# Editing a minibinder against SdhE

The target is FAD assembly factor SdhE from Reyranella sp.: MSADTDLETRRKRLLYRSTYRGNKENDILLGQFARAHLGEFGAAELDQYERLLAVGDNDIYDWVSGKVEVPADQDSPVVRKLLAFRVRF

The starting binder has 90 residues: MSEEEKFRRKRERIFAYLRLLIRFHVYDEAKEKGLKGKERREYIEKRFKELYKEALKEKGIDPGMKVKDLSDEEKEKIYKFDFDKFLEEQ

Predicted structure:
Amino acid sequence: MSADTDLETRRKRLLYRSTYRGNKENDILLGQFARAHLGEFGAAELDQYERLLAVGDNDIYDWVSGKVEVPADQDSPVVRKLLAFRVRF
Amino acid sequence: MSEEEKFRRKRERIFAYLRLLIRFHVYDEAKEKGLKGKERREYIEKRFKELYKEALKEKGIDPGMKVKDLSDEEKEKIYKFDFDKFLEEQ
């Protein structure tokens, strides 16, 4: 009955986890990314995003800044979207 | 939360935006130059430091200055910083 409600609840939780990571740069980057994309993510994309949020902040920052390539076991369509995303002020 | 603390948090967020914008600009610049591996990393870190220092100096923004010591004009410079224009000038 409430599949849409379950997804919406999950999106709210993931938005919170995106915004309050404790690293100021990643709070901004992931917060903006989540606001821009979570609404269009279905269950598969939300699974990929949740796995991404389990990664440490330093690793995420190293990937988006070009310092370290994303390992093959972390690669996903959602990760590739993050790498292409640019914050706006 | 006090008004001073609200301003300090907003100021810190503005500086984080500045660092991210410069980081992405320098990464894209290094890719356009064909740099890879260690050479790319060294270019990015050197160039990031140069641009971040220049942005703070040129715009008169001192991240170490306490909020209580800022005039209304100095606060306004922080709020009105135009990151895109700054990057175009570099």

The site spans helical target residues, including Glu25, Ile28, Leu29 and Tyr61, and loops around Gly66 and from Phe85 to Phe89. The binder meets it mainly through helix 1, with support from helices 2 and 4. All structures and binding outcomes here are computed, not measured. Every edit is to the binder, and each round starts from the running best.

## Round 1: Arg19→Met, Leu20→Ala, Phe24→Val

If built, would this variant beat the starting design at binding?

Result: Probably not; it is predicted to fall far short. In the original helix 1, Arg19 forms a salt bridge with target Glu25, while Leu20 and Phe24 cover a patch including target Ile28, Leu29 and Val87. The variant has no reliable placement on the target, plausibly because it loses both charge and hydrophobic bulk.

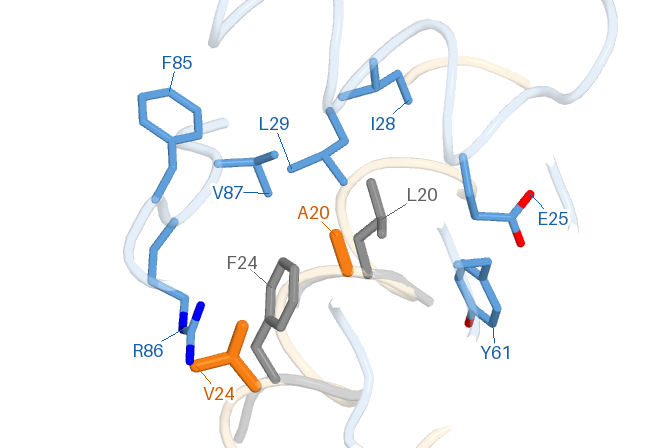
Phe24→Val and Leu20→Ala overlaid on the earlier pose, with old side chains gray, new ones orange, and target residues including Ile28, Leu29 and Val87 blue. These views use one predicted model apiece and draw its polar contacts as dashes; a bond that most other predictions lack is treated as absent in the text.

## Round 2: Glu12→Phe, Leu20→Phe

Is this pair predicted to strengthen or weaken binding?

Result: Predicted to weaken it greatly. Glu12 can no longer pair with target Lys24, and a rigid ring may crowd Leu20's space beside target Ile28 and Val87. With no dependable bound structure, either explanation is tentative.

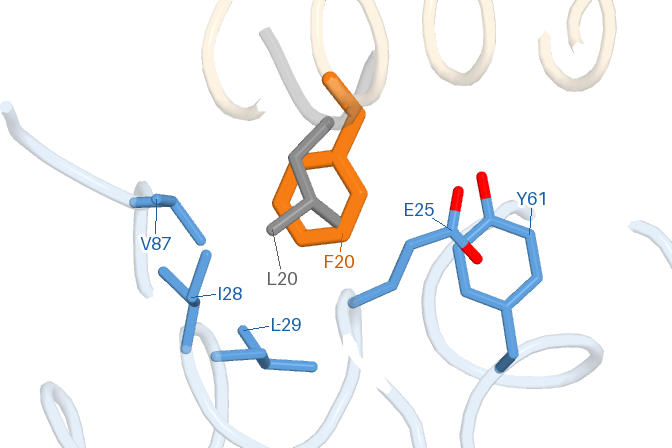
Leu20→Phe beside target Glu25, Ile28 and Val87.

## Round 3: Tyr17→Leu, Ile44→Leu

Are these edits harmful or helpful?

Result: Helpful, apparently; predicted binding improves, making this the running best. On helix 1, Leu17 gives up tyrosine's contact with target Arg88 and hydrogen bond to target Gln32, but keeps target Ile28 and Phe89 and adds Val87. On helix 2, Ile44 only grazes target Ser65, whereas Leu44 rests against target Gly66. A compact hydrocarbon may suit the greasy patch around position 17, though neither edit is tested alone.

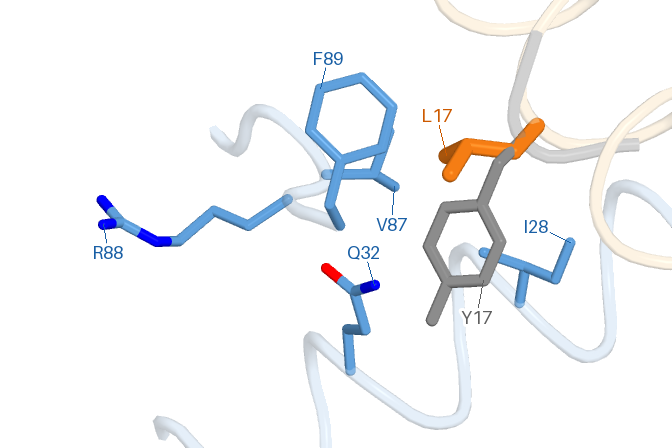
Tyr17→Leu among target Ile28, Gln32, Val87 and Phe89.

## Round 4: Leu20→Glu, Leu44→Ile

Is this pair likely to make the binder stickier?

Result: No, it is predicted to be far less sticky. No convincing complex emerges. Leu20 lies among target Glu25, Ile28, Tyr61 and Val87, so glutamate would bury a negative charge next to another. That seems costlier than reshaping residue 44 beside target Gly66.

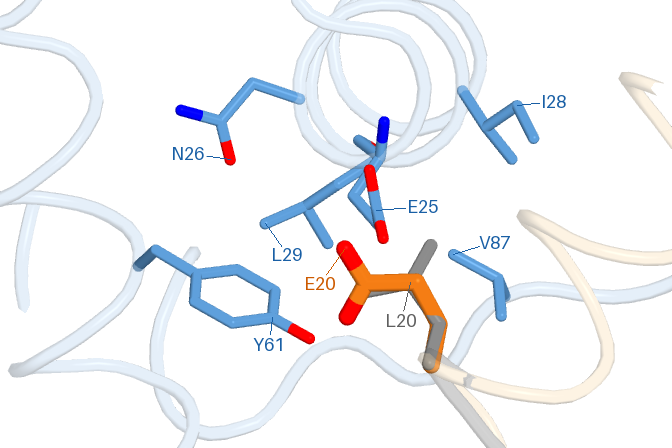
Leu20→Glu overlaid on the earlier pose, near target Glu25, Ile28 and Tyr61.

## Round 5: Arg23→His, Lys59→Met

Consider these edits. Do they raise, lower or preserve binding?

Result: They raise predicted binding, and both join the running best. Like arginine, His23 on helix 1 touches target Tyr61 and Ser65, but it also hydrogen-bonds to that tyrosine. Nearby, Leu20 gains target Leu29. Position 59 on helix 2 makes no lasting contact either way, so the compact polar ring is the likelier contributor.

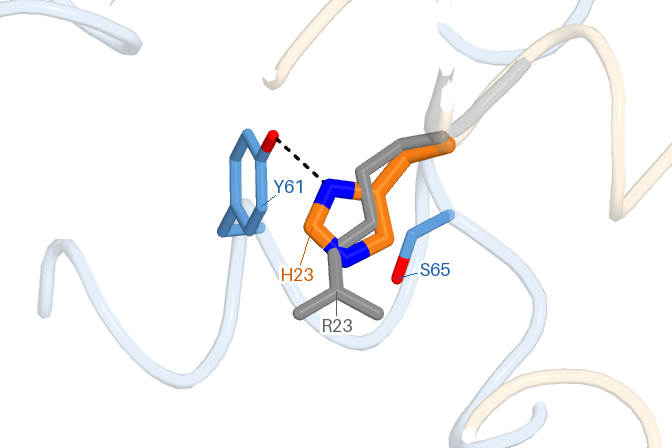
Arg23→His next to target Tyr61 and Ser65.

## Round 6: Arg41→Tyr, Leu44→Trp

Would this variant, if made, outdo the running best?

Result: Probably not; its computed binding is far weaker. On helix 2, Tyr41 retains arginine's contact with target Lys67, but Trp44 leaves target Gly66 and only brushes target Tyr61, which Leu20 no longer reaches. Tryptophan may be too bulky to sit against this loop.

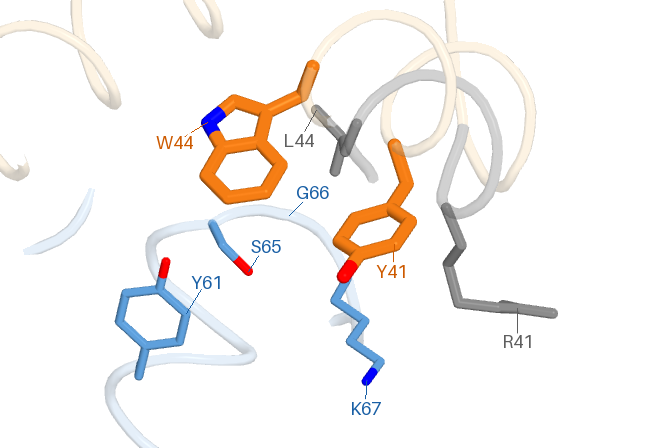
Leu44→Trp and Arg41→Tyr by target Tyr61, Gly66 and Lys67.

## Round 7: Lys10→Glu, Leu17→Tyr, Tyr27→Phe

Should we expect this trio to strengthen or weaken binding?

Result: It is predicted to weaken it. Leu17 touches only target Phe89 in this comparison, while Tyr17 adds target Ile28, Val87 and Arg88, with hydrogen bonds to target Gln32 and the Arg88 backbone. Phe27 keeps tyrosine's contacts with target Val64, Ser65 and Gly66, and position 10 stays off the interface. The contacts don't explain the decline: a busier interface need not be a better one.

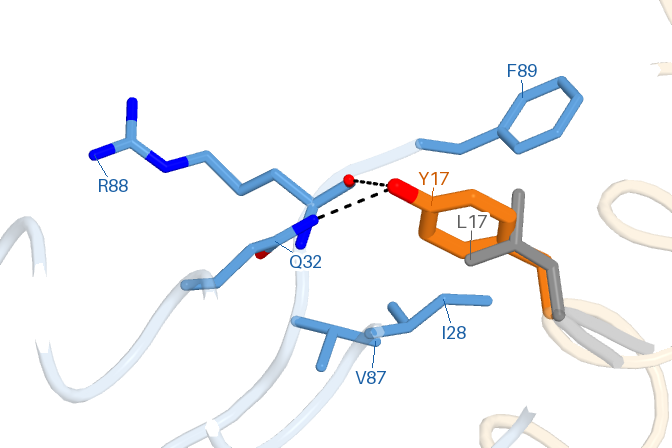
Leu17→Tyr with target Gln32, Arg88 and Phe89.

## Round 8: Leu17→Met, Leu20→Ile

Do these edits harm or help?

Result: Neither, apparently; predicted binding is about even, and the running best stays. Met17 reaches target Ile28 and Val87 as well as Phe89, while Ile20 keeps leucine's partners except target Leu29. Both positions seem to tolerate hydrophobic side chains of similar size.

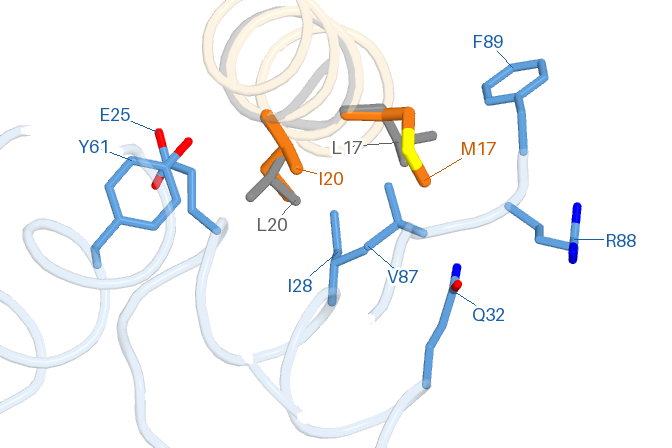
Leu20→Ile and Leu17→Met facing target Ile28, Val87 and Phe89.

## Round 9: Arg19→Gln, Arg40→Lys

Is a stickier binder likely from this pair?

Result: No, it is expected to be much less sticky. Gln19 still touches target Glu25 and gains a backbone hydrogen bond to target Tyr61, but the salt bridge is gone. On helix 2, Lys40 trades a glancing contact with target Gly66 for a salt bridge to target Glu69. The new charge pair may be a poor substitute for the old.

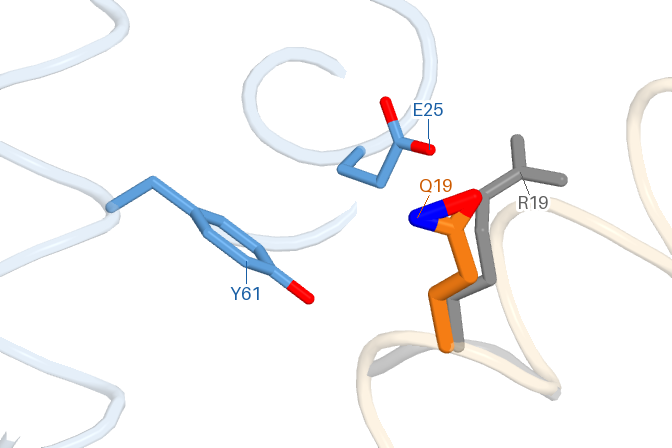
Arg19→Gln beside target Glu25 and Tyr61.

## Round 10: Leu17→Ala, Arg19→Tyr, Leu20→Met

Take these three together. Is binding raised, lowered or preserved?

Result: Lowered, according to the prediction. Met20 keeps leucine's partners and Ala17 still meets target Phe89. Tyr19 leans on target Glu25 and Tyr61 without a salt bridge, while the binder's Leu21 and Phe83 lose target Val87 and Phe89, respectively. Lost charge and thinner packing could both contribute.

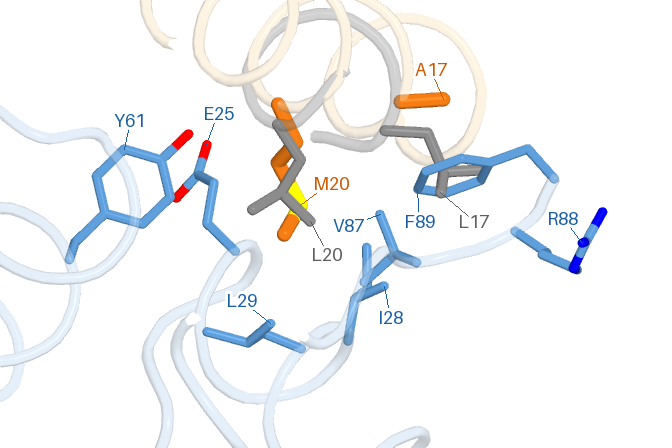
Leu20→Met and Leu17→Ala near target Ile28, Val87 and Phe89.

## Round 11: Phe24→Tyr, Leu44→Phe

Assuming it were built, would this variant bind better than the running best?

Result: Probably not; it is predicted to trail by a wide margin. Tyr24 keeps target Val64 and Arg86 but loses Val87, and Phe44 spreads from target Gly66 onto Ser65 and Lys67. The added hydroxyl may suit its nonpolar surroundings poorly, or the ring at 44 may crowd the loop. New salt bridges to target Lys24 and Lys67 do not rescue the design.

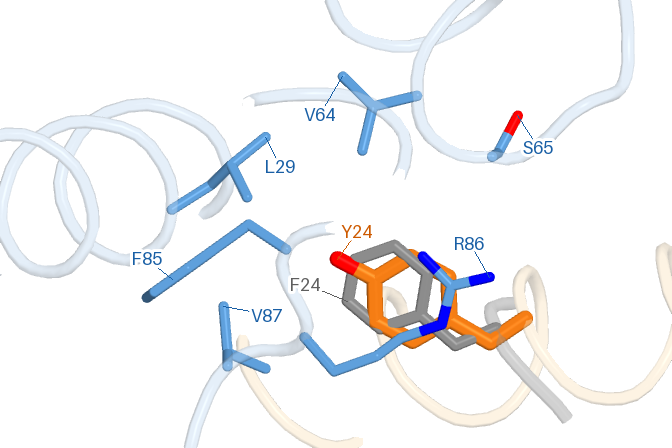
Phe24→Tyr among target Val64, Arg86 and Val87.

## Round 12: Arg13→Tyr, Arg40→Ala

Is binding predicted to grow stronger or weaker with this pair?

Result: Predicted to grow much weaker. Arg13 only skims target Ile28 and Gln32, as Arg40 does target Gly66. Tyr13 settles against that isoleucine, and Ala40 has no stable partner. These small shifts don't explain the drop, though losing two positive charges might matter.

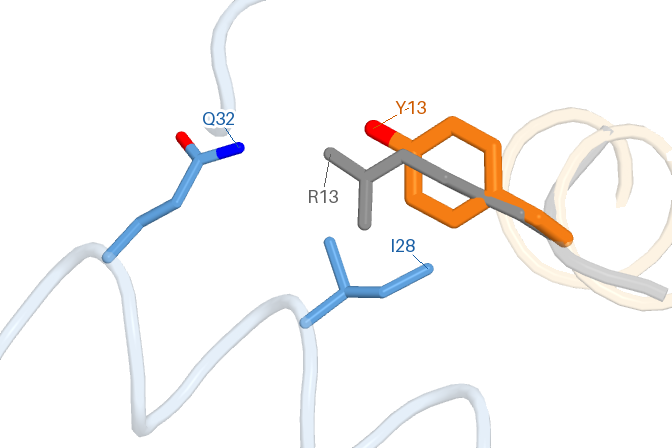
Arg13→Tyr by target Ile28 and Gln32.

## Round 13: Tyr27→Phe, Leu44→Ile, Asp62→Glu

Is this combination harmful or helpful?

Result: Helpful in the prediction, so all three edits enter the running best. Phe27 covers target Val64, Ser65 and Gly66 without needing the hydroxyl. Ile44 holds target Gly66 and adds Lys67, while binder loop residue 62 remains out of steady contact. Arg19 gains a backbone hydrogen bond to target Tyr61, although Phe24 loses target Val64.

A better fit along the loop is plausible, but no edit earns sole credit. Phe27 and Ile44 each appear in an earlier losing variant, so accompanying edits matter.

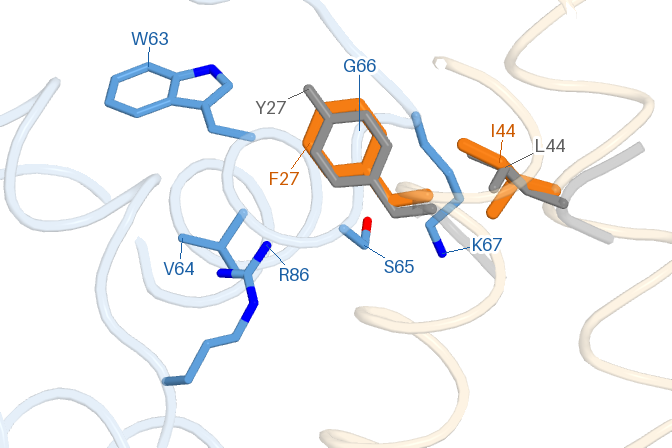
Tyr27→Phe and Leu44→Ile along target Val64, Ser65, Gly66 and Lys67.

## Round 14: Leu17→Pro, Phe24→Ser, Arg40→Tyr

Are these edits likely to make the binder stickier?

Result: No, modelled binding falls sharply. In the running best, Leu17 meets target Ile28 and Phe89, Phe24 meets target Arg86, and Arg40 now pairs with target Glu69. The variant finds no trustworthy docking position. Proline probably disrupts helix 1, while the other edits remove bulk and charge.

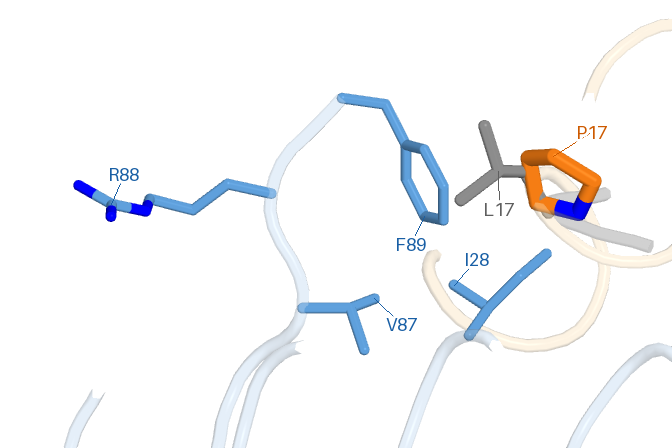
Leu17→Pro near target Ile28 and Phe89.

## Round 15: Leu21→Val, Lys31→Gly

Consider this pair. Does it raise, lower or preserve binding?

Result: It greatly lowers predicted binding. Val21 keeps leucine's contact with target Phe89, and Gly31 removes a positive charge near target Arg86, which looks attractive on paper. Yet Arg19 loses its bond to target Tyr61, Phe27 loses target Val64, and Arg40 loses target Glu69. Both new residues favor helices less, so helix 1 may loosen.

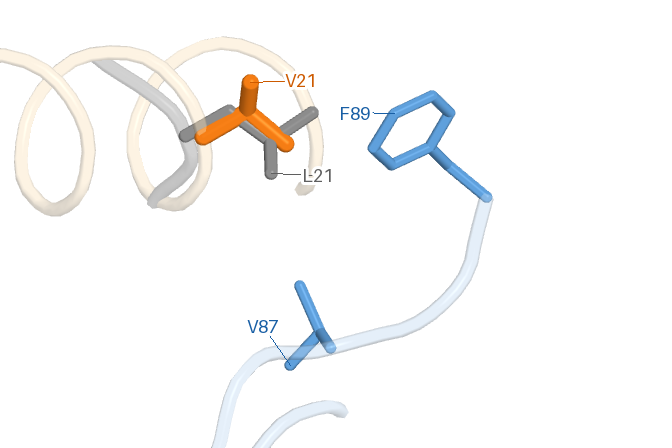
Leu21→Val beside target Val87 and Phe89.

## Round 16: Arg19→Pro, His23→Phe

If made, would this variant beat the running best?

Result: Probably not; it is predicted to bind far more weakly. No credible bound arrangement appears. Proline cannot replace Arg19's salt bridge to target Glu25 and likely distorts the helix, while phenylalanine cannot supply His23's hydrogen bond to target Tyr61.

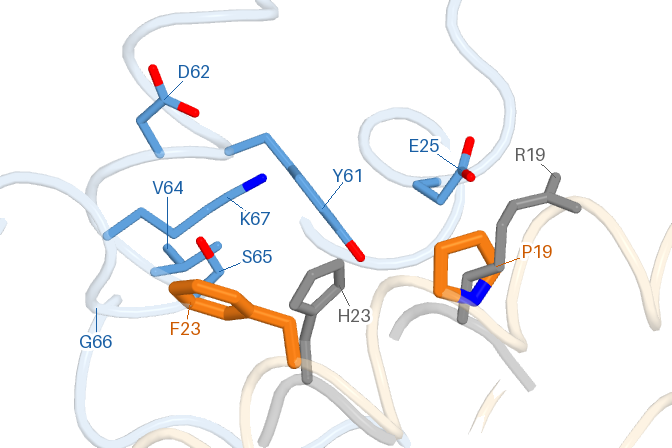
His23→Phe and Arg19→Pro overlaid on the earlier pose, near target Glu25, Tyr61 and Ser65.

## The final design

The overall best comes from round 13 and is predicted to bind far better than the start. It carries Tyr17→Leu, Arg23→His, Tyr27→Phe, Lys59→Met and Asp62→Glu, with position 44 back at isoleucine.

Its sequence is: MSEEEKFRRKRERIFALLRLLIHFHVFDEAKEKGLKGKERREYIEKRFKELYKEALKEMGIEPGMKVKDLSDEEKEKIYKFDFDKFLEEQ

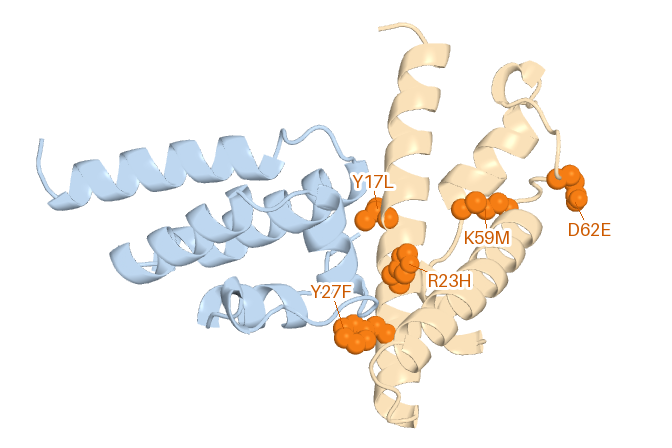
The final complex, with the target pale blue, the binder pale orange, and side chains that differ from the start as orange spheres.

## What SdhE wants from a binder

The predictions favor an intact helix 1 with medium-sized hydrophobic side chains at 17 and 20, facing the target's Ile28, Val87 and Phe89 patch, and with Leu21 and Phe24 alongside. Around that core, they favor Arg19 paired with target Glu25 and His23 hydrogen-bonded to target Tyr61. Phe27 and a modest aliphatic residue at 44 suit the surface around target Gly66, with Arg40 reaching target Glu69.

Because the edits come in groups, individual preferences remain inferences. Still, the predictions argue against proline or glycine in helix 1, a tiny, acidic or aromatic residue at 20, replacing Phe24, aromatic bulk at 44, and giving up the positive charge at 19.